# Side-chain variants of a minibinder against an Erysipelotrichaceae cytoplasmic protein

This site mixes a nonpolar helical surface with loops, histidines and charged side chains. A binder has to cover the greasy patch while offering partners to any polar groups it takes away from water. The target is a cytoplasmic protein from Erysipelotrichaceae, possibly a single domain of it, and the binder is an 87-residue miniprotein that meets it with two helices.

Target sequence: MTIKMKANDSVFYVNDVPYPIESIEKIDILMEDKKFKGKTKPFVHQICGGATTIVAHALFEPSGYVGLRIRMKDQTIADYISKEPVYHNTDPYHKDMQVAEEIKRKLLKNQRLQKEKSNNSL

Starting binder: GREEEERQIEREEEFLRLMLRIALAYLKYKYRRDLRYAYAEFRRNGTSPEEQRQKLQNTRKYYRFKLEQIVRQYEFEMAATRAKRNQ

Structure prediction before any mutation:
Amino acid sequence: MTIKMKANDSVFYVNDVPYPIESIEKIDILMEDKKFKGKTKPFVHQICGGATTIVAHALFEPSGYVGLRIRMKDQTIADYISKEPVYHNTDPYHKDMQVAEEIKRKLLKNQRLQKEKSNNSL
Amino acid sequence: GREEEERQIEREEEFLRLMLRIALAYLKYKYRRDLRYAYAEFRRNGTSPEEQRQKLQNTRKYYRFKLEQIVRQYEFEMAATRAKRNQ
């Protein structure tokens, strides 16, 4: 996933496709087990597994891909930040999480500033 | 019948709450364990204050992320179970 944006821009780019920053409703940072990569769209398997999966999240830490899921008014985009699977709570994991956190922070900041501009123009 | 189905749904909800409690208790245990390990490592290696701060911050962020995963899974499973009342 390649995300680009200019400061205070009304548009952000995901893999060179533009999207309106004001349409973002939620940004989730997620991690998906490497065994699901290439099987379905990114992060579809995040929820599957039944009731025992609740405990499994506390017990098992399989290597996987850090990524973002950006829910917008009319669509949801999700893709991986990690180029290779990372093990939980390791330096590579924290590096990928830091990249994801910075992207989320910048998107939300630009969204807030765009909303402030629109309100002040009225 | 309907009474048996409603009792089964209630048992499933109770089971989900139990799974949540177990997962949260274990996560709290792992967090406290990892903190103890981190401080022991700091003493052993003479870890700098900045490295200590970064390690502890990463530990807190990791367990916050894990907590969010567990709660998200619980909410999904609970919603699916409750939807059985409406078929």

No experiment stands behind the structures or binding outcomes described here; all are computed predictions.

At the start, binder helix 1 lies along target A51, I54, V55, A58 and L59. Helix 2 shares that surface and also reaches the target strand carrying L30 and M31, and the region from H88 to E101. Each mutant is made from, and compared with, the best design so far, called the working design.

## Around target A58, H57 and H94

The predicted interface for Y26W+K66Q is far worse than that of the working design, and the mutant has no reliable bound arrangement. Before the edits, binder Y26 rests on target A58 and L59, while binder K66 donates a hydrogen bond to the backbone of target H57. Tryptophan may be too broad for the first site, and the shorter, neutral glutamine may serve the second poorly. Their effects cannot be separated, and neither is kept.

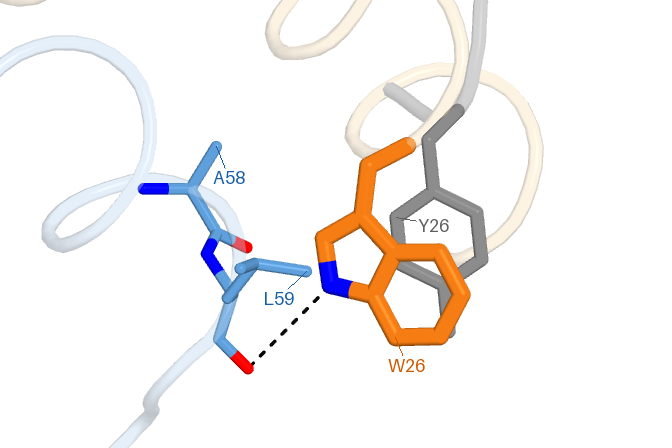
Y26W beside target A58 and L59, with the old side chain in gray, the new one in orange and target residues in blue. Each close-up shows one of several predicted models, with close polar atoms joined by dashes; a bond that most other predictions lack is treated as absent in the text.

According to the prediction, N58S+Q69S binds far worse than the working design. Binder N58 ordinarily lies against target H94, and binder Q69 against target H57. Serine has less reach than either amide and supports a helix less well than glutamine. Either effect could matter, but the mutant's position on the target is too uncertain to inspect. The starting design stays.

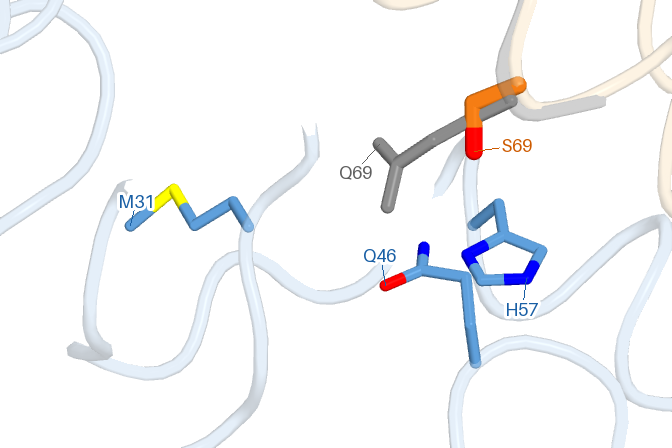
Q69S laid onto the earlier design's pose, with target M31, Q46 and H57.

## The rim at target N89

With D34L, modelled binding rises. This helix 1 position only grazes target N89, whether it holds aspartate or leucine. Elsewhere, binder F65 gains contact with target I29 and binder R72 with target L30, while binder Y62 loses its hydrogen bond to target H88. These mixed shifts do not clearly explain the gain. Leucine removes a charge and favors a helix more than aspartate does, so the benefit may be indirect. D34L enters the working design.

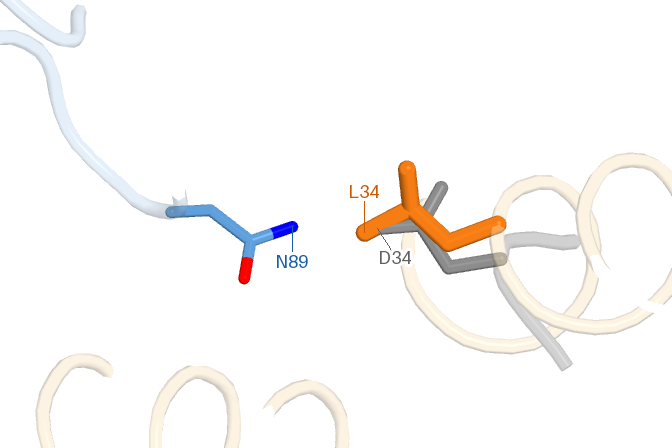
D34L next to target N89.

## The target helix from I54 to L59

I70V likely disfavors complex formation, and by a wide margin. Binder I70, on helix 2, sits against target A58; valine keeps that contact and also touches target H57. On helix 1, binder L27 now meets target A58, while binder A23 loses target V55. Removing a methylene seems to shift how the helices settle, but these contacts do not explain so large a loss. I70 stays.

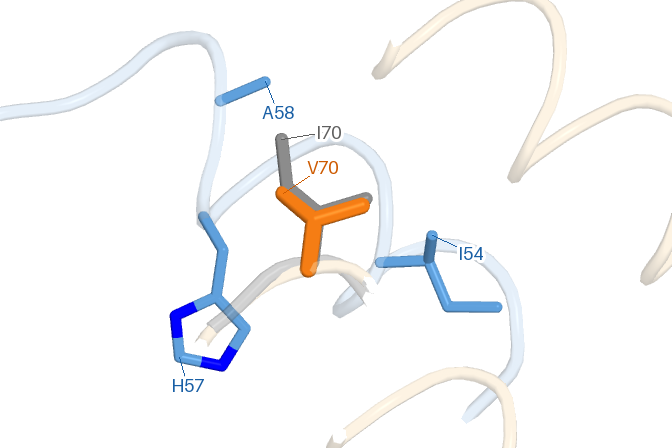
I70V with target I54, H57 and A58.

The Y26I mutant is expected to associate about as readily as the working design. Isoleucine covers target A58 and L59 just as tyrosine does. Both partners have aliphatic side chains, which suggests that nonpolar contact is enough here and that the aromatic ring and hydroxyl are dispensable. The working design is unchanged.

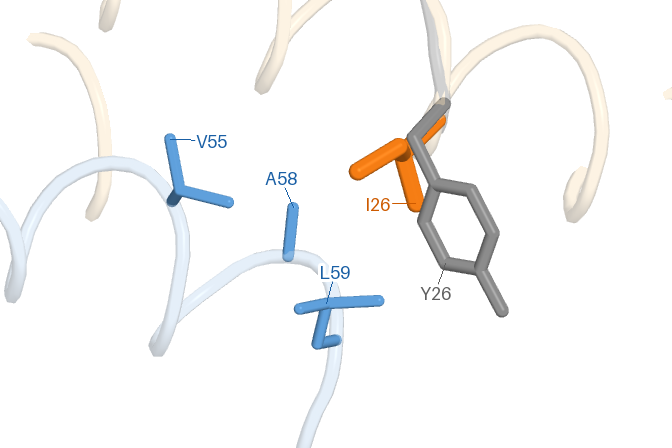
Y26I with target V55, A58 and L59.

The computed outcome of Y26I+Y37N is an improvement in target engagement. Binder I26 again takes over the contacts with target A58 and L59. Position 37, farther along helix 1, has no lasting contact with the target before or after. Between them, binder K30 gains a hydrogen bond to the backbone of target L59. Since Y26I alone is neutral, the difference points to Y37N, acting indirectly and perhaps only alongside I26. Both edits join D34L in the working design.

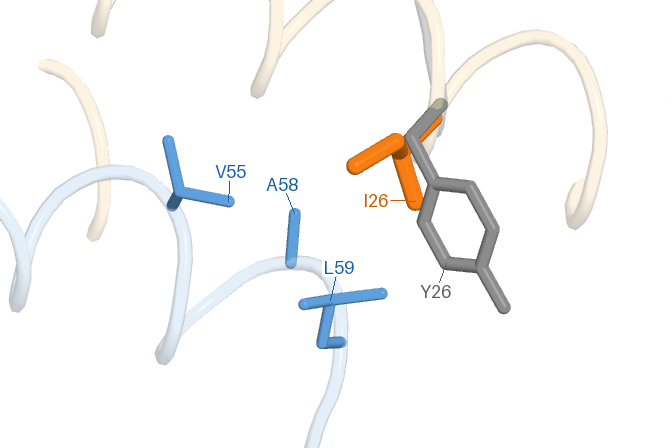
Y26I in the paired mutant, with target V55, A58 and L59.

## The middle of binder helix 2

For F65R+Q69P, the interface is likely much worse than that of the working design, and no dependable complex emerges. Binder F65 normally nestles among target I29, L30, M31 and M97, with binder Q69 against target H57 a turn away. Arginine would bring charge into a hydrophobic cluster, and proline lacks the backbone NH that a helix needs for hydrogen bonding. Either could account for the loss, and both are dropped.

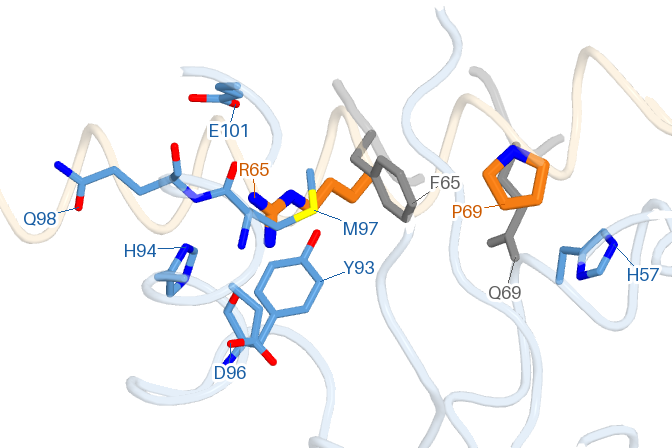
F65R+Q69P laid onto the earlier design's pose, with target residues including H57, Y93, H94, M97 and E101.

When I70V is made in the design that now carries I26 and N37, modelled binding holds roughly steady. Valine again touches target H57 as well as A58, binder L27 gains target A58, and binder A23 loses target V55. The same rearrangement accompanies the earlier large loss, so the cost may depend on the surrounding sequence or reflect variability in the prediction. I70 is retained.

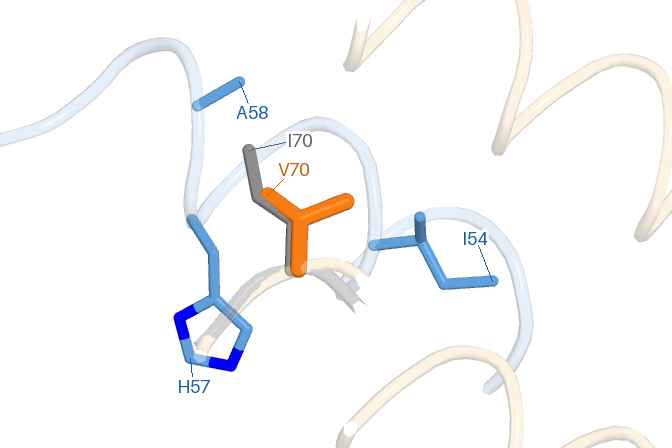
I70V beside target I54, H57 and A58.

Y62L+F65L is predicted to disfavor complex formation strongly. In the working design, binder Y62 hydrogen-bonds to target E61 and lies against target H88, N89 and Y93, while binder F65 spans the target strand and M97. The mutant cannot be placed with confidence. Leucines remain hydrophobic but lack the flat rings and the tyrosine hydroxyl, so greasiness alone appears insufficient at one or both positions. Neither edit is carried forward.

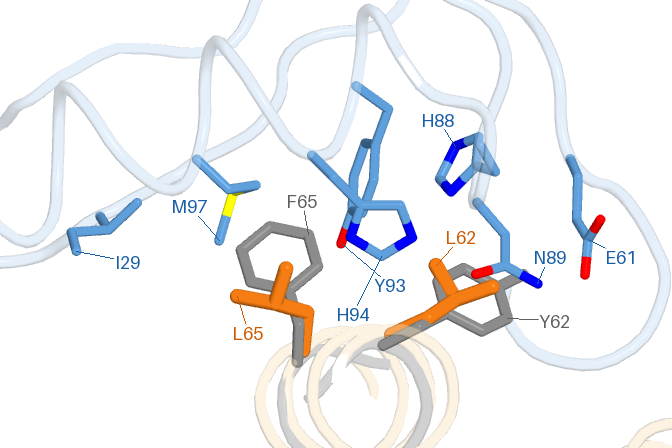
Y62L+F65L laid onto the earlier design's pose, with target I29, E61, H88, N89, Y93, H94 and M97.

The R72D mutant is expected to associate more readily than the working design. Binder R72 touches target L30, but also holds its positive charge near target R69. Aspartate makes no persistent target contact, so relief of repulsion is a more plausible explanation than a new salt bridge. Meanwhile, binder Y62 regains its hydrogen bond to target H88, binder K66 adds one to the backbone of target F60, and binder I70 reaches target H57. Binder F65 gives up target I29. R72D becomes part of the working design.

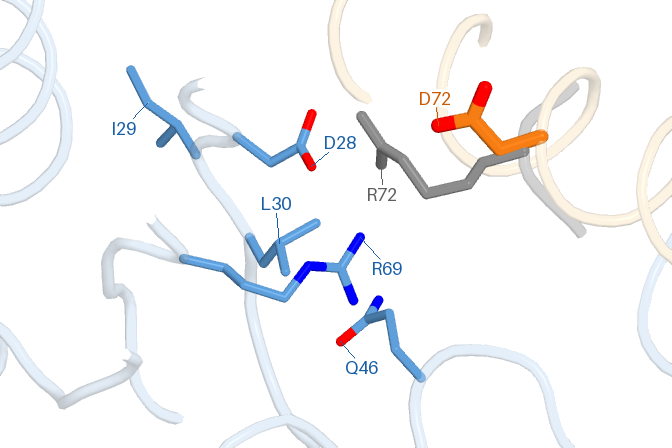
R72D with target D28, I29, L30, Q46 and R69.

## The target I47 loop and adjoining helix

The computed outcome of A23W+Q73W is a large loss of engagement, with no trustworthy bound structure. Binder A23 ordinarily fits against target I54 and V55. Binder Q73 lies among target I47, T53, I54 and H57, hydrogen-bonding to H57 and the I47 backbone. Both sites look closely fitted, so an indole could crowd either, and at 73 it also removes the bonding amide. Both edits are discarded.

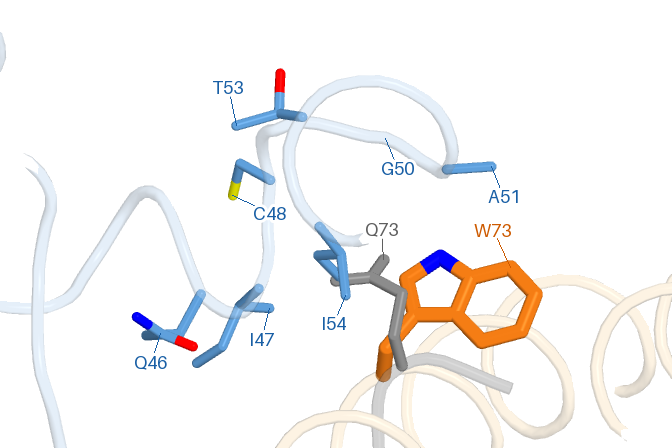
Q73W with target Q46, I47, C48, G50, A51, T53 and I54.

With D72 in place, the interface for I70V is likely about equal to that of the working design. Isoleucine and valine now both contact target H57 and A58. Once more, binder L27 picks up target A58 as binder A23 leaves target V55. The smaller side chain seems tolerable in this background but offers no advantage, and I70 remains.

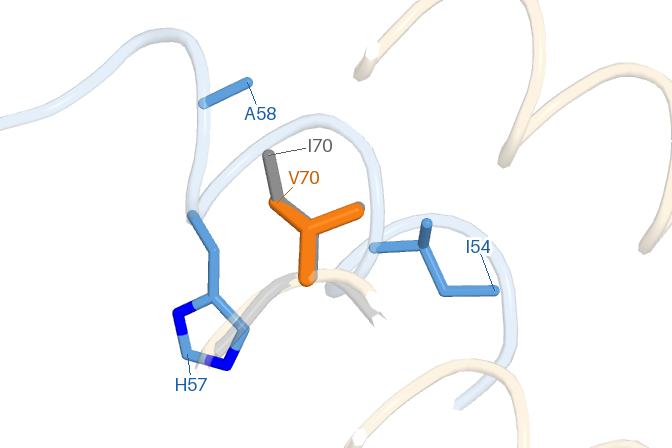
I70V shown against target I54, H57 and A58.

According to the prediction, Q73R binds far worse than the working design. Arginine keeps the packing against target I47, T53, I54 and H57, and extends the backbone hydrogen bonding from target I47 to Q46 and C48. However, glutamine's hydrogen bond to target H57 disappears. Binder Q69 and I70 also lose touch with that histidine, and binder K66 loses its bond to target F60. The longer side chain may satisfy the loop at the expense of how helix 2 seats. Q73 stays.

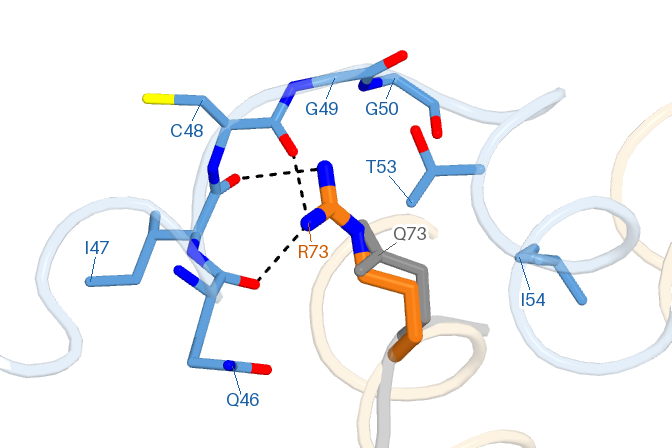
Q73R with target Q46 through G50, T53 and I54.

## Between the target strand and H88, Y93 and M97

With I26V+Y62R, modelled binding drops sharply, and the mutant's docking is unresolved. Valine shortens the binder side chain that covers target A58 and L59. Arginine replaces the tyrosine that hydrogen-bonds to target H88 and rests against H88, N89 and Y93. A flexible cation may substitute poorly for that ring, although valine's share of the loss is unknown. Neither edit is kept.

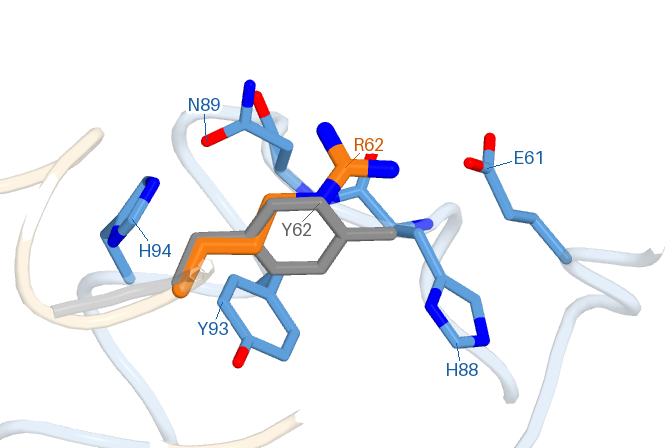
Y62R laid onto the earlier design's pose, with target E61, H88, N89, Y93 and H94.

F65V+Q69V likely disfavors complex formation by a large margin. Binder V65 retains target M97 but no longer reaches target L30 or M31, whereas binder V69 still touches target H57. Binder Y62 loses its hydrogen bond to target H88 and leans on target E61, and binder E68 and D72 come near the similarly negative target D28. Lost packing, repulsion and valine's modest helix propensity could all contribute. The working design stands.

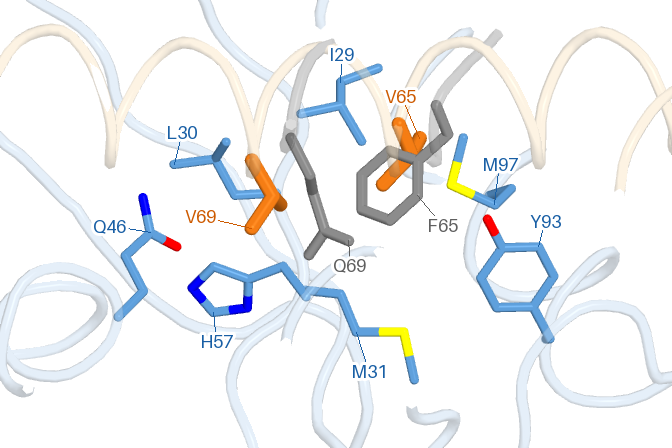
F65V+Q69V with target I29, L30, M31, Q46, H57, Y93 and M97.

The F65W mutant is expected to associate about as readily as the working design. Tryptophan keeps phenylalanine's contacts with target L30, M31 and M97, extends to target H88 and Y93, and hydrogen-bonds to the backbone of target I29. Binder D72 gains a salt bridge with target K26 but also approaches target D28. The salt bridge from binder K61 to target E101 is lost, as is the hydrogen bond from binder Q73 to target H57. Gains and losses may cancel, and F65 is retained.

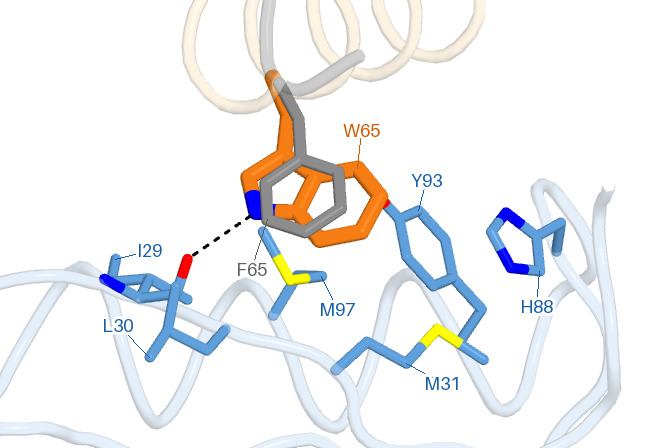
F65W with target I29, L30, M31, H88, Y93 and M97.

## The whole interface

The best design overall carries Y26I+D34L+Y37N+R72D. It is predicted to bind far better than the start, with a confidently modelled interface.

Final binder: GREEEERQIEREEEFLRLMLRIALAILKYKYRRLLRNAYAEFRRNGTSPEEQRQKLQNTRKYYRFKLEQIVDQYEFEMAATRAKRNQ

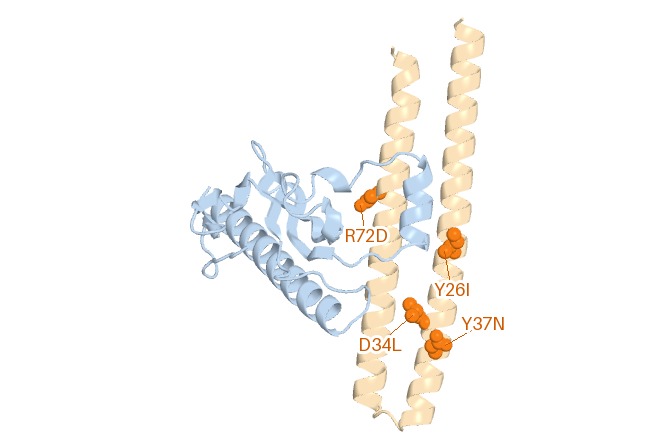
The final complex, with the target in pale blue, the binder in pale orange and side chains that differ from the start as orange spheres.

On binder helix 1, the predictions favor a nonpolar face over the target helix from A51 to L59. Binder F15, L16, M19, I22 and a small A23 supply it, together with isoleucine or tyrosine at 26. Binder K30 and K61 pair with target E61 and E101, and binder Y74, F76 and E77 cover the region from target I47 to I54. Of these positions, only 23 and 26 are varied, so the others' roles rest on the modelled structure.

On helix 2, the favored arrangement has tyrosine at 62, phenylalanine or tryptophan at 65, lysine at 66 for backbone hydrogen bonds, and amides at 58 and 69 beside the target histidines, though much of that evidence comes from paired edits. Isoleucine is the safer choice at 70, and glutamine at 73 links the target's I47 loop to H57. At the margins, the predictions prefer binder L34 and N37, and aspartate over arginine at 72, near target R69. They argue against proline within helix 2, replacing the rings at 62 and 65 with aliphatic or charged side chains, and adding bulk around 23 and 73, even when a longer side chain offers extra hydrogen bonds.